The target is single-stranded DNA-binding protein from Bacillota.

Target sequence: MNKVMLIGRICNDLKKKYIGDSTVVQVSLAVQRRFKNSKNEYDTDFVQCELWGHNADFLEKNFSKGDMVAFEGAIRNNNYEKDGVKHYSNKIVVESVYFTGSTLMKKKQ

Starting minibinder: GKSKEELLAEELLKENRENFDGMIGAFARVAADSMKASGEPPEKAIKKFLKDFEADFKDDLFLFIPYVLKELRKKLRALLAQ

Here is the predicted structure of the unmutated complex.
Amino acid sequence: MNKVMLIGRICNDLKKKYIGDSTVVQVSLAVQRRFKNSKNEYDTDFVQCELWGHNADFLEKNFSKGDMVAFEGAIRNNNYEKDGVKHYSNKIVVESVYFTGSTLMKKKQ
Amino acid sequence: GKSKEELLAEELLKENRENFDGMIGAFARVAADSMKASGEPPEKAIKKFLKDFEADFKDDLFLFIPYVLKELRKKLRALLAQ
């Protein structure tokens, strides 16, 4: 089982890129932690997400930087090598995109 | 009576029901699997989960939280009865 559910805020401008016949959008999603730290402040995790095809098109069309969104997806490797140094990382490949209440209320005036 | 915002939320929910139900189903499936593994009595596990879920997501879901909690409870009861 490899399943991730996230609700968070889009931190970057949504730029749809074309790779062959496919579209892709990359998102840094800000997810606030539930519990306060030792300084009585909520920490934020910045989760790197990647959307392809219909999901990329849907996100770019319906959402903007600063909007709340819900993602259902899976963890994938995001390893790379730069200047002879290996970097081990992960990304979330988004399988489904859902509205949140705040984003829907904002779009209706 | 209901406020203008509450009426708008009901309209938006009706227009976007499938998307909301998809989100609710995804949360319910993951939570039910965890509850089955824990061995806790179903109603106790559901009550605790919904309390924590509400605390985590009330601001994000805003006026939709009563609908989401109601449907989550319903789906969790169905999944744990299997």

All structures and binding outcomes here were computationally predicted, and none was measured experimentally.

Trial 1 made V30I+D33E in the binder's first helix, where V30 rested against target K3 and D33 only grazed target M1. Predicted binding improved greatly, and this design became the baseline. I30 stayed against K3, E33 made fuller contact with M1, and the backbone of binder G22 gained a hydrogen bond to target Y98. Each change added a carbon while keeping the side chain's character, which probably helped it reach the target, though neither was tested alone.

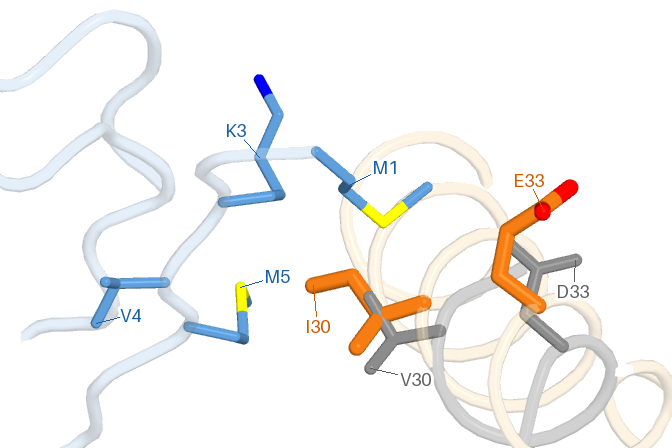
V30I+D33E beside target M1, K3, V4 and M5, with old side chains in gray, new ones in orange and target residues in blue. Each close-up shows one of several predicted models, with close polar atoms joined by dashes; the text follows the consensus of the predictions, so the two can differ.

Trial 2 combined E5D+E33K+D60G+F64Q. Binder E5 had brushed target M105 and Q109, E33 met target M1, and F64 lay against target G101 and M105. Binder D60 touched target I7 and M68 and formed backbone-to-backbone hydrogen bonds with target G101 and S102. Predicted binding was greatly reduced, and the binder could not be placed reliably. A more flexible backbone at position 60 and the loss of the ring at 64 were both plausible causes.

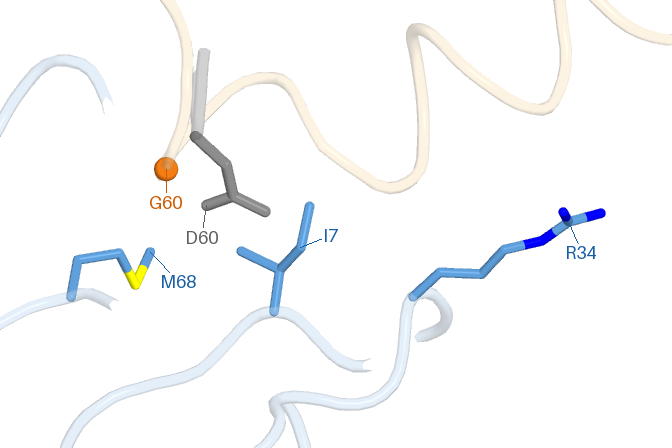
D60G with target I7, R34 and M68.

Trial 3 tested E33D+D52E+F62H+R77E. Binder E33 contacted target M1 and the loop residue F62 contacted target M105, while D52 and R77 had no stable partner. The changes reduced predicted binding. D33 still reached M1, but H62 and E77 made no lasting contact, and E52 only skimmed target R34. Binder G22 lost its bond to target Y98, and binder D60 left target M68. The more polar histidine may have been a poorer partner for methionine.

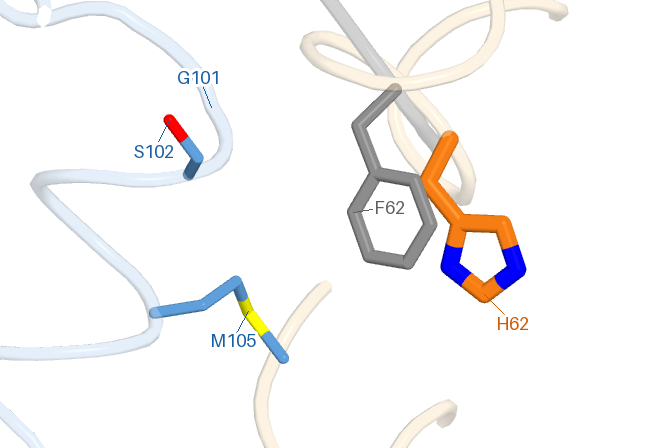
F62H near target G101, S102 and M105.

Trial 4 placed E5R+L8V+F20L+M23R along the first helix. E5 had been marginal, but L8 touched target M105 and K108, F20 touched target G101 and L104, and M23 touched target M5 and Y98. A large reduction in predicted binding followed, with no dependable model of the complex. Shrinking two hydrophobic side chains and putting a charge in place of a third probably disrupted the binder's nonpolar face.

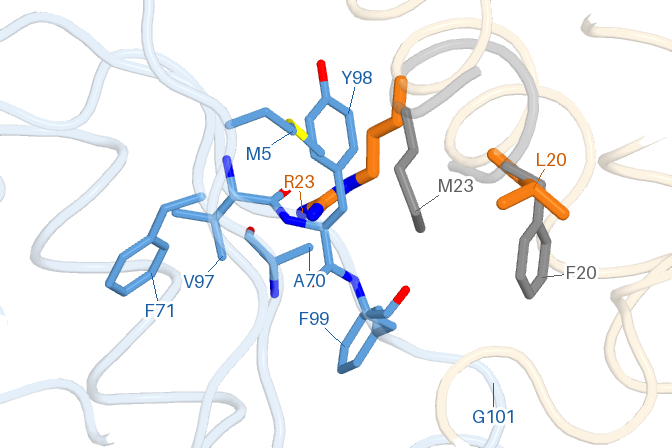
M23R+F20L laid onto the baseline's pose, with target residues including M5, Y98 and G101.

Trial 5 introduced L8E+L12D+N16L+F57Y. Between them, L8, L12 and N16 covered the target's helical residues L104, M105 and K108, while F57 in the binder's second helix sat on target I7. Predicted binding fell sharply. E8 and D12 had no steady contacts, although L16 reached target F99, L104 and K107, and Y57 kept I7. Among other shifts, binder G22 lost its bond to target Y98 and binder F62 left M105. Replacing the leucines with acids likely cost more hydrophobic packing than the new contacts supplied.

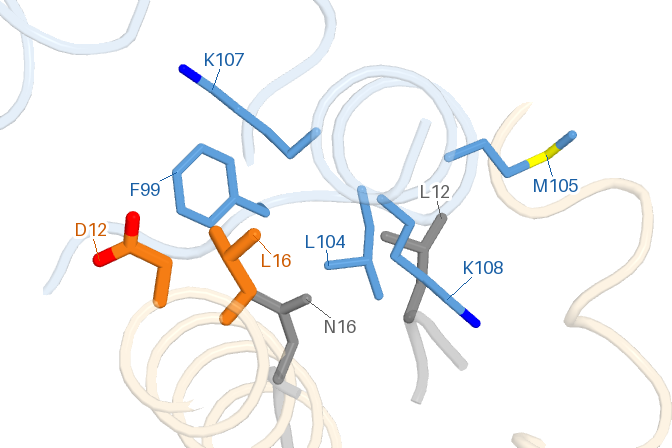
N16L+L12D among target F99, L104, M105, K107 and K108.

Trial 6 made E33D+D56N, at positions that touched target M1 and R34 respectively. Predicted binding was much reduced. Both contacts persisted, and binder N19 gained a hydrogen bond to the backbone of target V97, so the contacts did not explain the result. Removing a negative charge beside the arginine may have contributed.

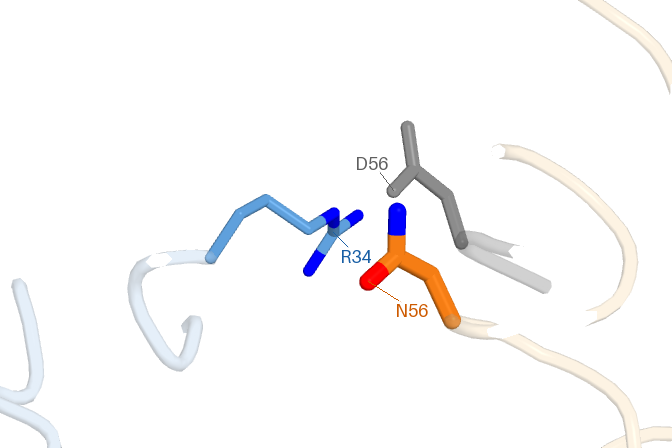
D56N next to target R34.

In trial 7, L12Y+D56G replaced a leucine lying across target L104, M105 and K108 and the aspartate beside target R34. The pair greatly reduced predicted binding. Y12 kept M105 and K108 but lost L104, and G56 hardly reached R34. Binder F20 and L61 gained contacts, while binder L8 left K108 and G22 lost its bond to target Y98. A rigid ring may have fitted the target helix less well than leucine, and glycine may have loosened the binder's second helix.

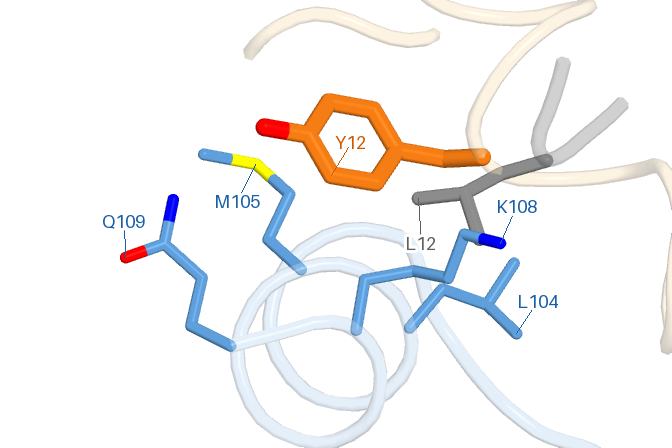
L12Y with target L104, M105, K108 and Q109.

Trial 8 applied E5D+A9Q+D60M+F62L. A9 and F62 both leaned on target M105, which E5 only brushed, and D60 lay against target I7 and M68. Predicted binding dropped far below the baseline. D5 made no stable contact, Q9 kept M105, and M60 kept both the packing and the backbone bonds to target G101 and S102. L62 moved to S102, and binder F64 also lost M105. Poorer coverage of that methionine was one possible cause, despite a new salt bridge from binder D52 to target R34.

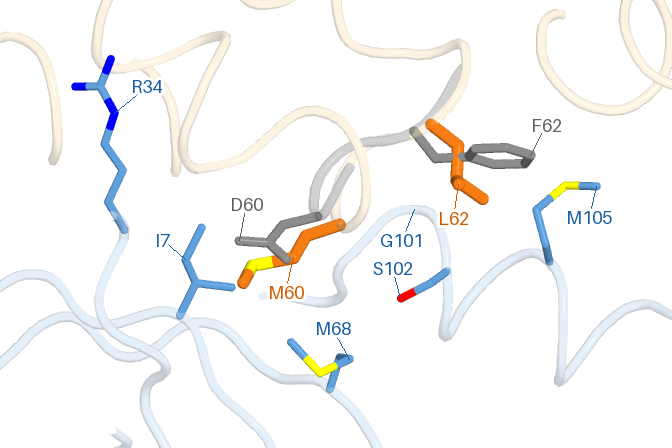
D60M+F62L with target I7, R34, M68, G101, S102 and M105.

Trial 9 tested N19L+M23W. N19 had nestled against target Y98 and F99 and hydrogen-bonded to the F99 backbone, while M23 touched target M5 and Y98. Predicted binding was greatly reduced, and no reliable bound arrangement emerged. A leucine side chain cannot make asparagine's hydrogen bond, and tryptophan may have been too bulky, so either change could have been responsible.

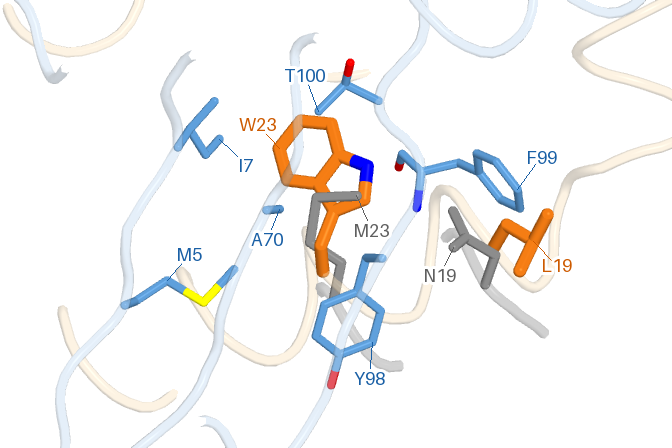
M23W+N19L near target M5, I7, Y98 and F99.

Trial 10 made L8E+A9K, where both old residues touched target M105 and L8 also touched target K108. The result was a large reduction in predicted binding. E8 formed a salt bridge with K108, but neither new residue held M105, and binder F64 lost it as well. A charge pair apparently did not compensate for the lost nonpolar packing.

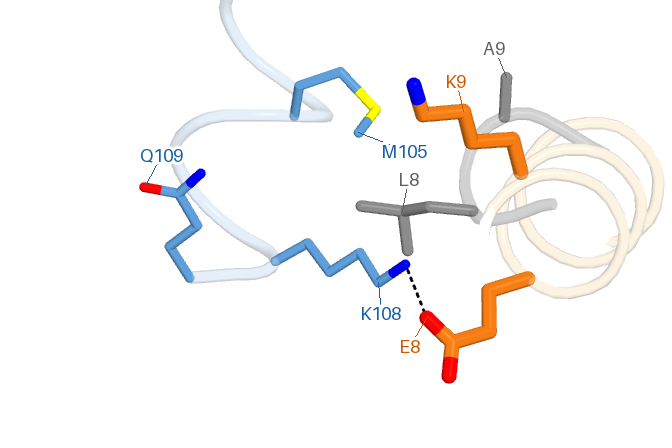
L8E+A9K beside target M105, K108 and Q109.

Trial 11 combined M23K+D56E+F57K+L63K. M23 had contacted target M5 and Y98, D56 target R34, and F57 target I7, while L63 grazed target M105. Predicted binding was strongly reduced, leaving the binder's position uncertain. The lysines at 23 and 57 would have faced hydrophobic parts of the target's strands, where burying a charge was probably costly.

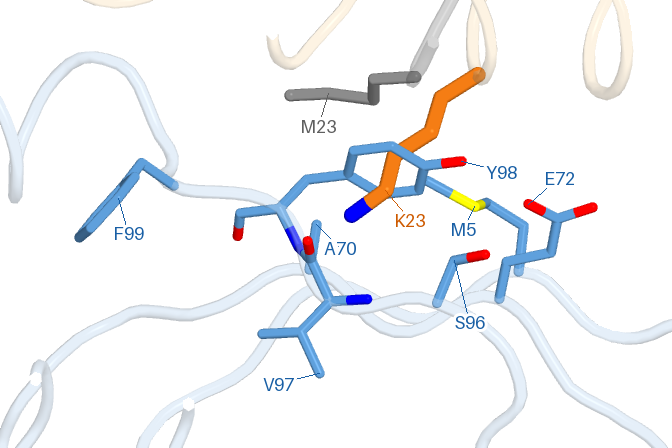
M23K laid onto the baseline's pose, with target residues including M5, A70, E72 and Y98.

Trial 12 introduced N19Q+G22K at two hydrogen-bonding positions: N19 bonded to the backbone of target F99, and the G22 backbone to target Y98. Predicted binding fell steeply, and the complex could not be modelled with confidence. This stretch may need a close approach that a longer amide, or a long side chain in place of glycine, would prevent.

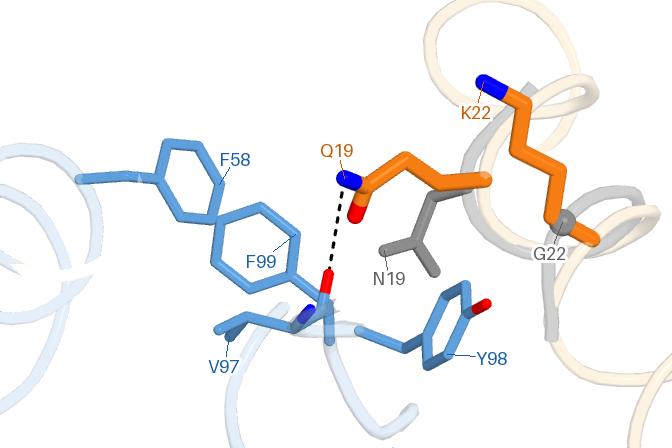
N19Q+G22K with target F58, V97, Y98 and F99.

Trial 13 tried L12Y+A26Y. L12 had covered target L104, M105 and K108, and A26 sat against target E72. The changes greatly reduced predicted binding and gave no trustworthy placement. The earlier design containing L12Y had still docked, which suggested crowding at position 26 without establishing it.

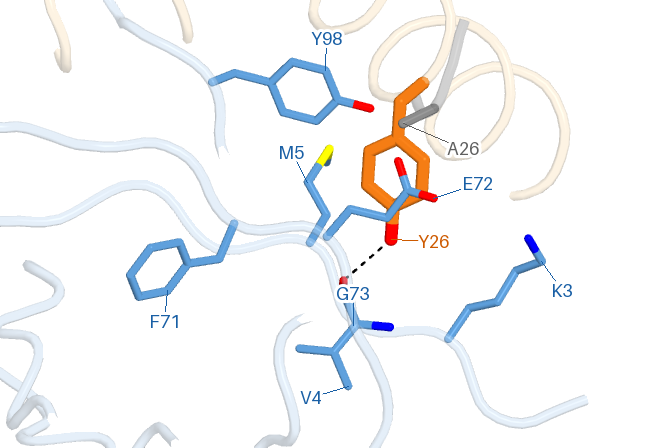
A26Y among target residues including K3, M5, E72 and Y98.

Trial 14 made A26G+F49Y+F57Y+F62M. A26 had touched target E72, F57 target I7, and F62 target M105, while F49 had no stable contact. Predicted binding was greatly improved, and all four changes entered the baseline. Y57 kept I7 and added target R34, and M62 spanned target S102 and M105. G26 only grazed target M5 and E72, and Y49 remained without a partner. Binder I30 gained target V4, while binder D60 lost target M68.

Tyrosine plausibly suited a site between a hydrophobic residue and an arginine, and flexible methionine may have fitted the target helix well. No single change could be credited, however, and F57Y had also been part of the large reduction in trial 5.

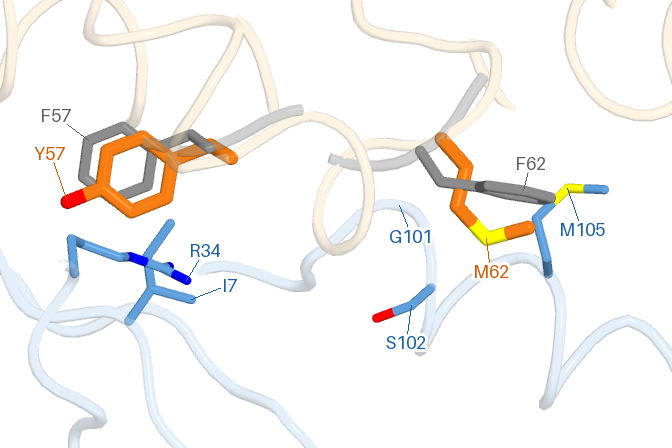
F62M+F57Y with target I7, R34, G101, S102 and M105.

Trial 15 applied E33D+F64Y to the new baseline, in which E33 met target M1 and F64 lay on target G101 and M105. Predicted binding was much reduced. Both new residues kept those partners. Binder M62 lost M105, while binder A9 gained it and M23 gained target A70, shifts that offered no clear explanation. The added hydroxyl may have been poorly accommodated, but every design containing E33D also did worse than its baseline.

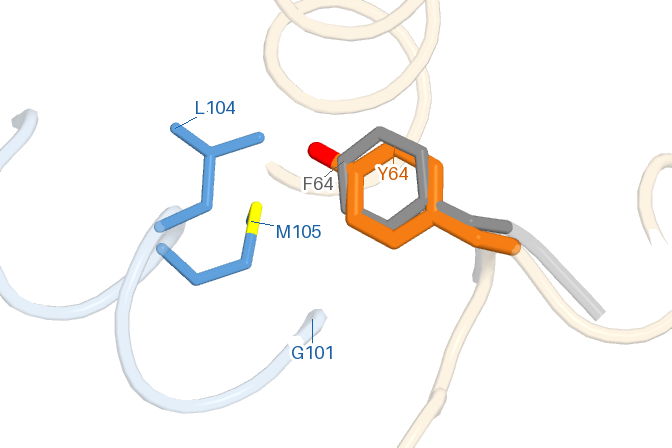
F64Y beside target G101, L104 and M105.

Trial 16 tested N19R+G22E+E43K+D59E. N19 and G22 had hydrogen-bonded to target F99 and Y98 respectively, E43 had no steady contact, and D59 skimmed target S102. A large reduction in predicted binding resulted, with no reliable pose. As in trial 12, longer side chains at 19 and 22 were the likeliest cause.

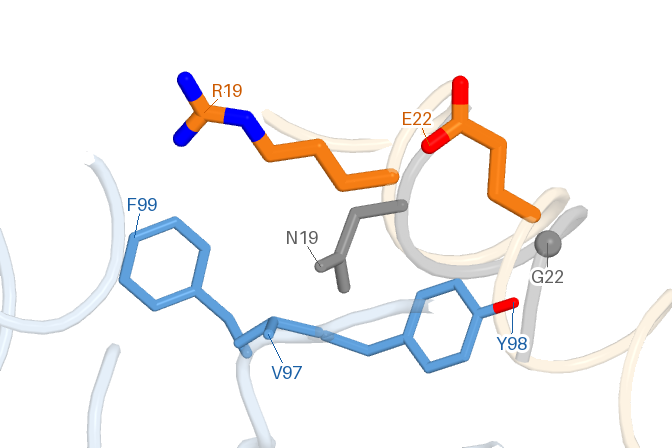
N19R+G22E near target V97, Y98 and F99.

Trial 17 made G26S+D59N, where G26 lightly touched target M5 and E72, and D59 lightly touched target S102. Predicted binding was greatly reduced. S26 hydrogen-bonded to target E72 and Y98, and N59 had no lasting contact. At target R34, binder D56 exchanged a backbone hydrogen bond for a salt bridge, and binder D60 lost its salt bridge. That rearrangement may have outweighed serine's new bonds, or serine itself may have fitted poorly.

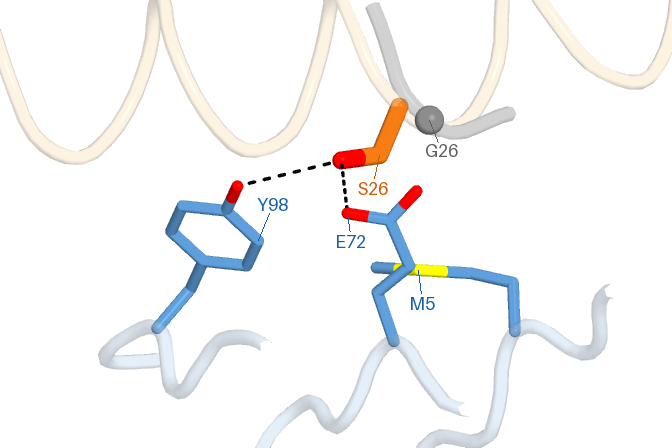
G26S with target M5, E72 and Y98.

The best design overall came from trial 14 and carried A26G+V30I+D33E+F49Y+F57Y+F62M, with predicted binding greatly improved over the start and a confidently modelled interface.

Final sequence: GKSKEELLAEELLKENRENFDGMIGGFARIAAESMKASGEPPEKAIKKYLKDFEADYKDDLMLFIPYVLKELRKKLRALLAQ

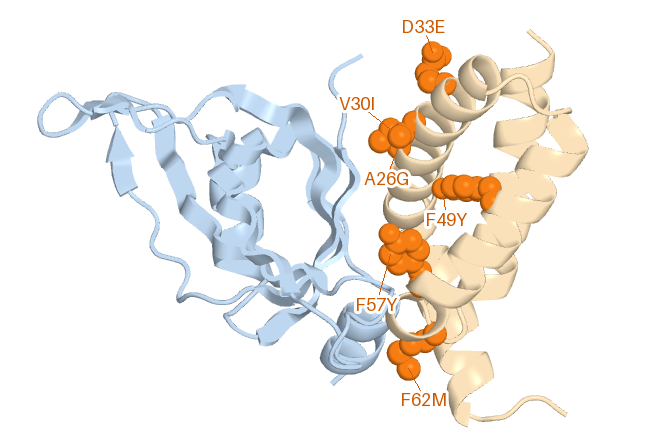
The whole final complex, with the target in pale blue, the binder in pale orange and side chains that differ from the start as orange spheres.

The predictions favored a binder that covered two hydrophobic areas. Binder L8, L12, F20, M62 and F64 surrounded L104 and M105 on the target helix, while binder M23, F27, I30 and Y57 covered the target strands around V4, M5, I7 and Y98. Between these areas, the favored design used N19 and G22 to hydrogen-bond with target F99 and Y98, and kept position 26 very small. At the edges, it placed binder E33 on target M1, binder R29 against target E72, and the acidic D56 and D60 beside target R34, with the D60 backbone bonded to target G101 and S102.

Because changes always came in groups, these preferences remain inferences. The predictions argued against charges on the hydrophobic face, longer or bulkier side chains at binder positions 19, 22 and 26, shortening E33, and removing the acids around positions 56 to 60. A new salt bridge or hydrogen bond was not enough to improve predicted binding in the designs that also uncovered target M105 or broke existing bonds to target R34.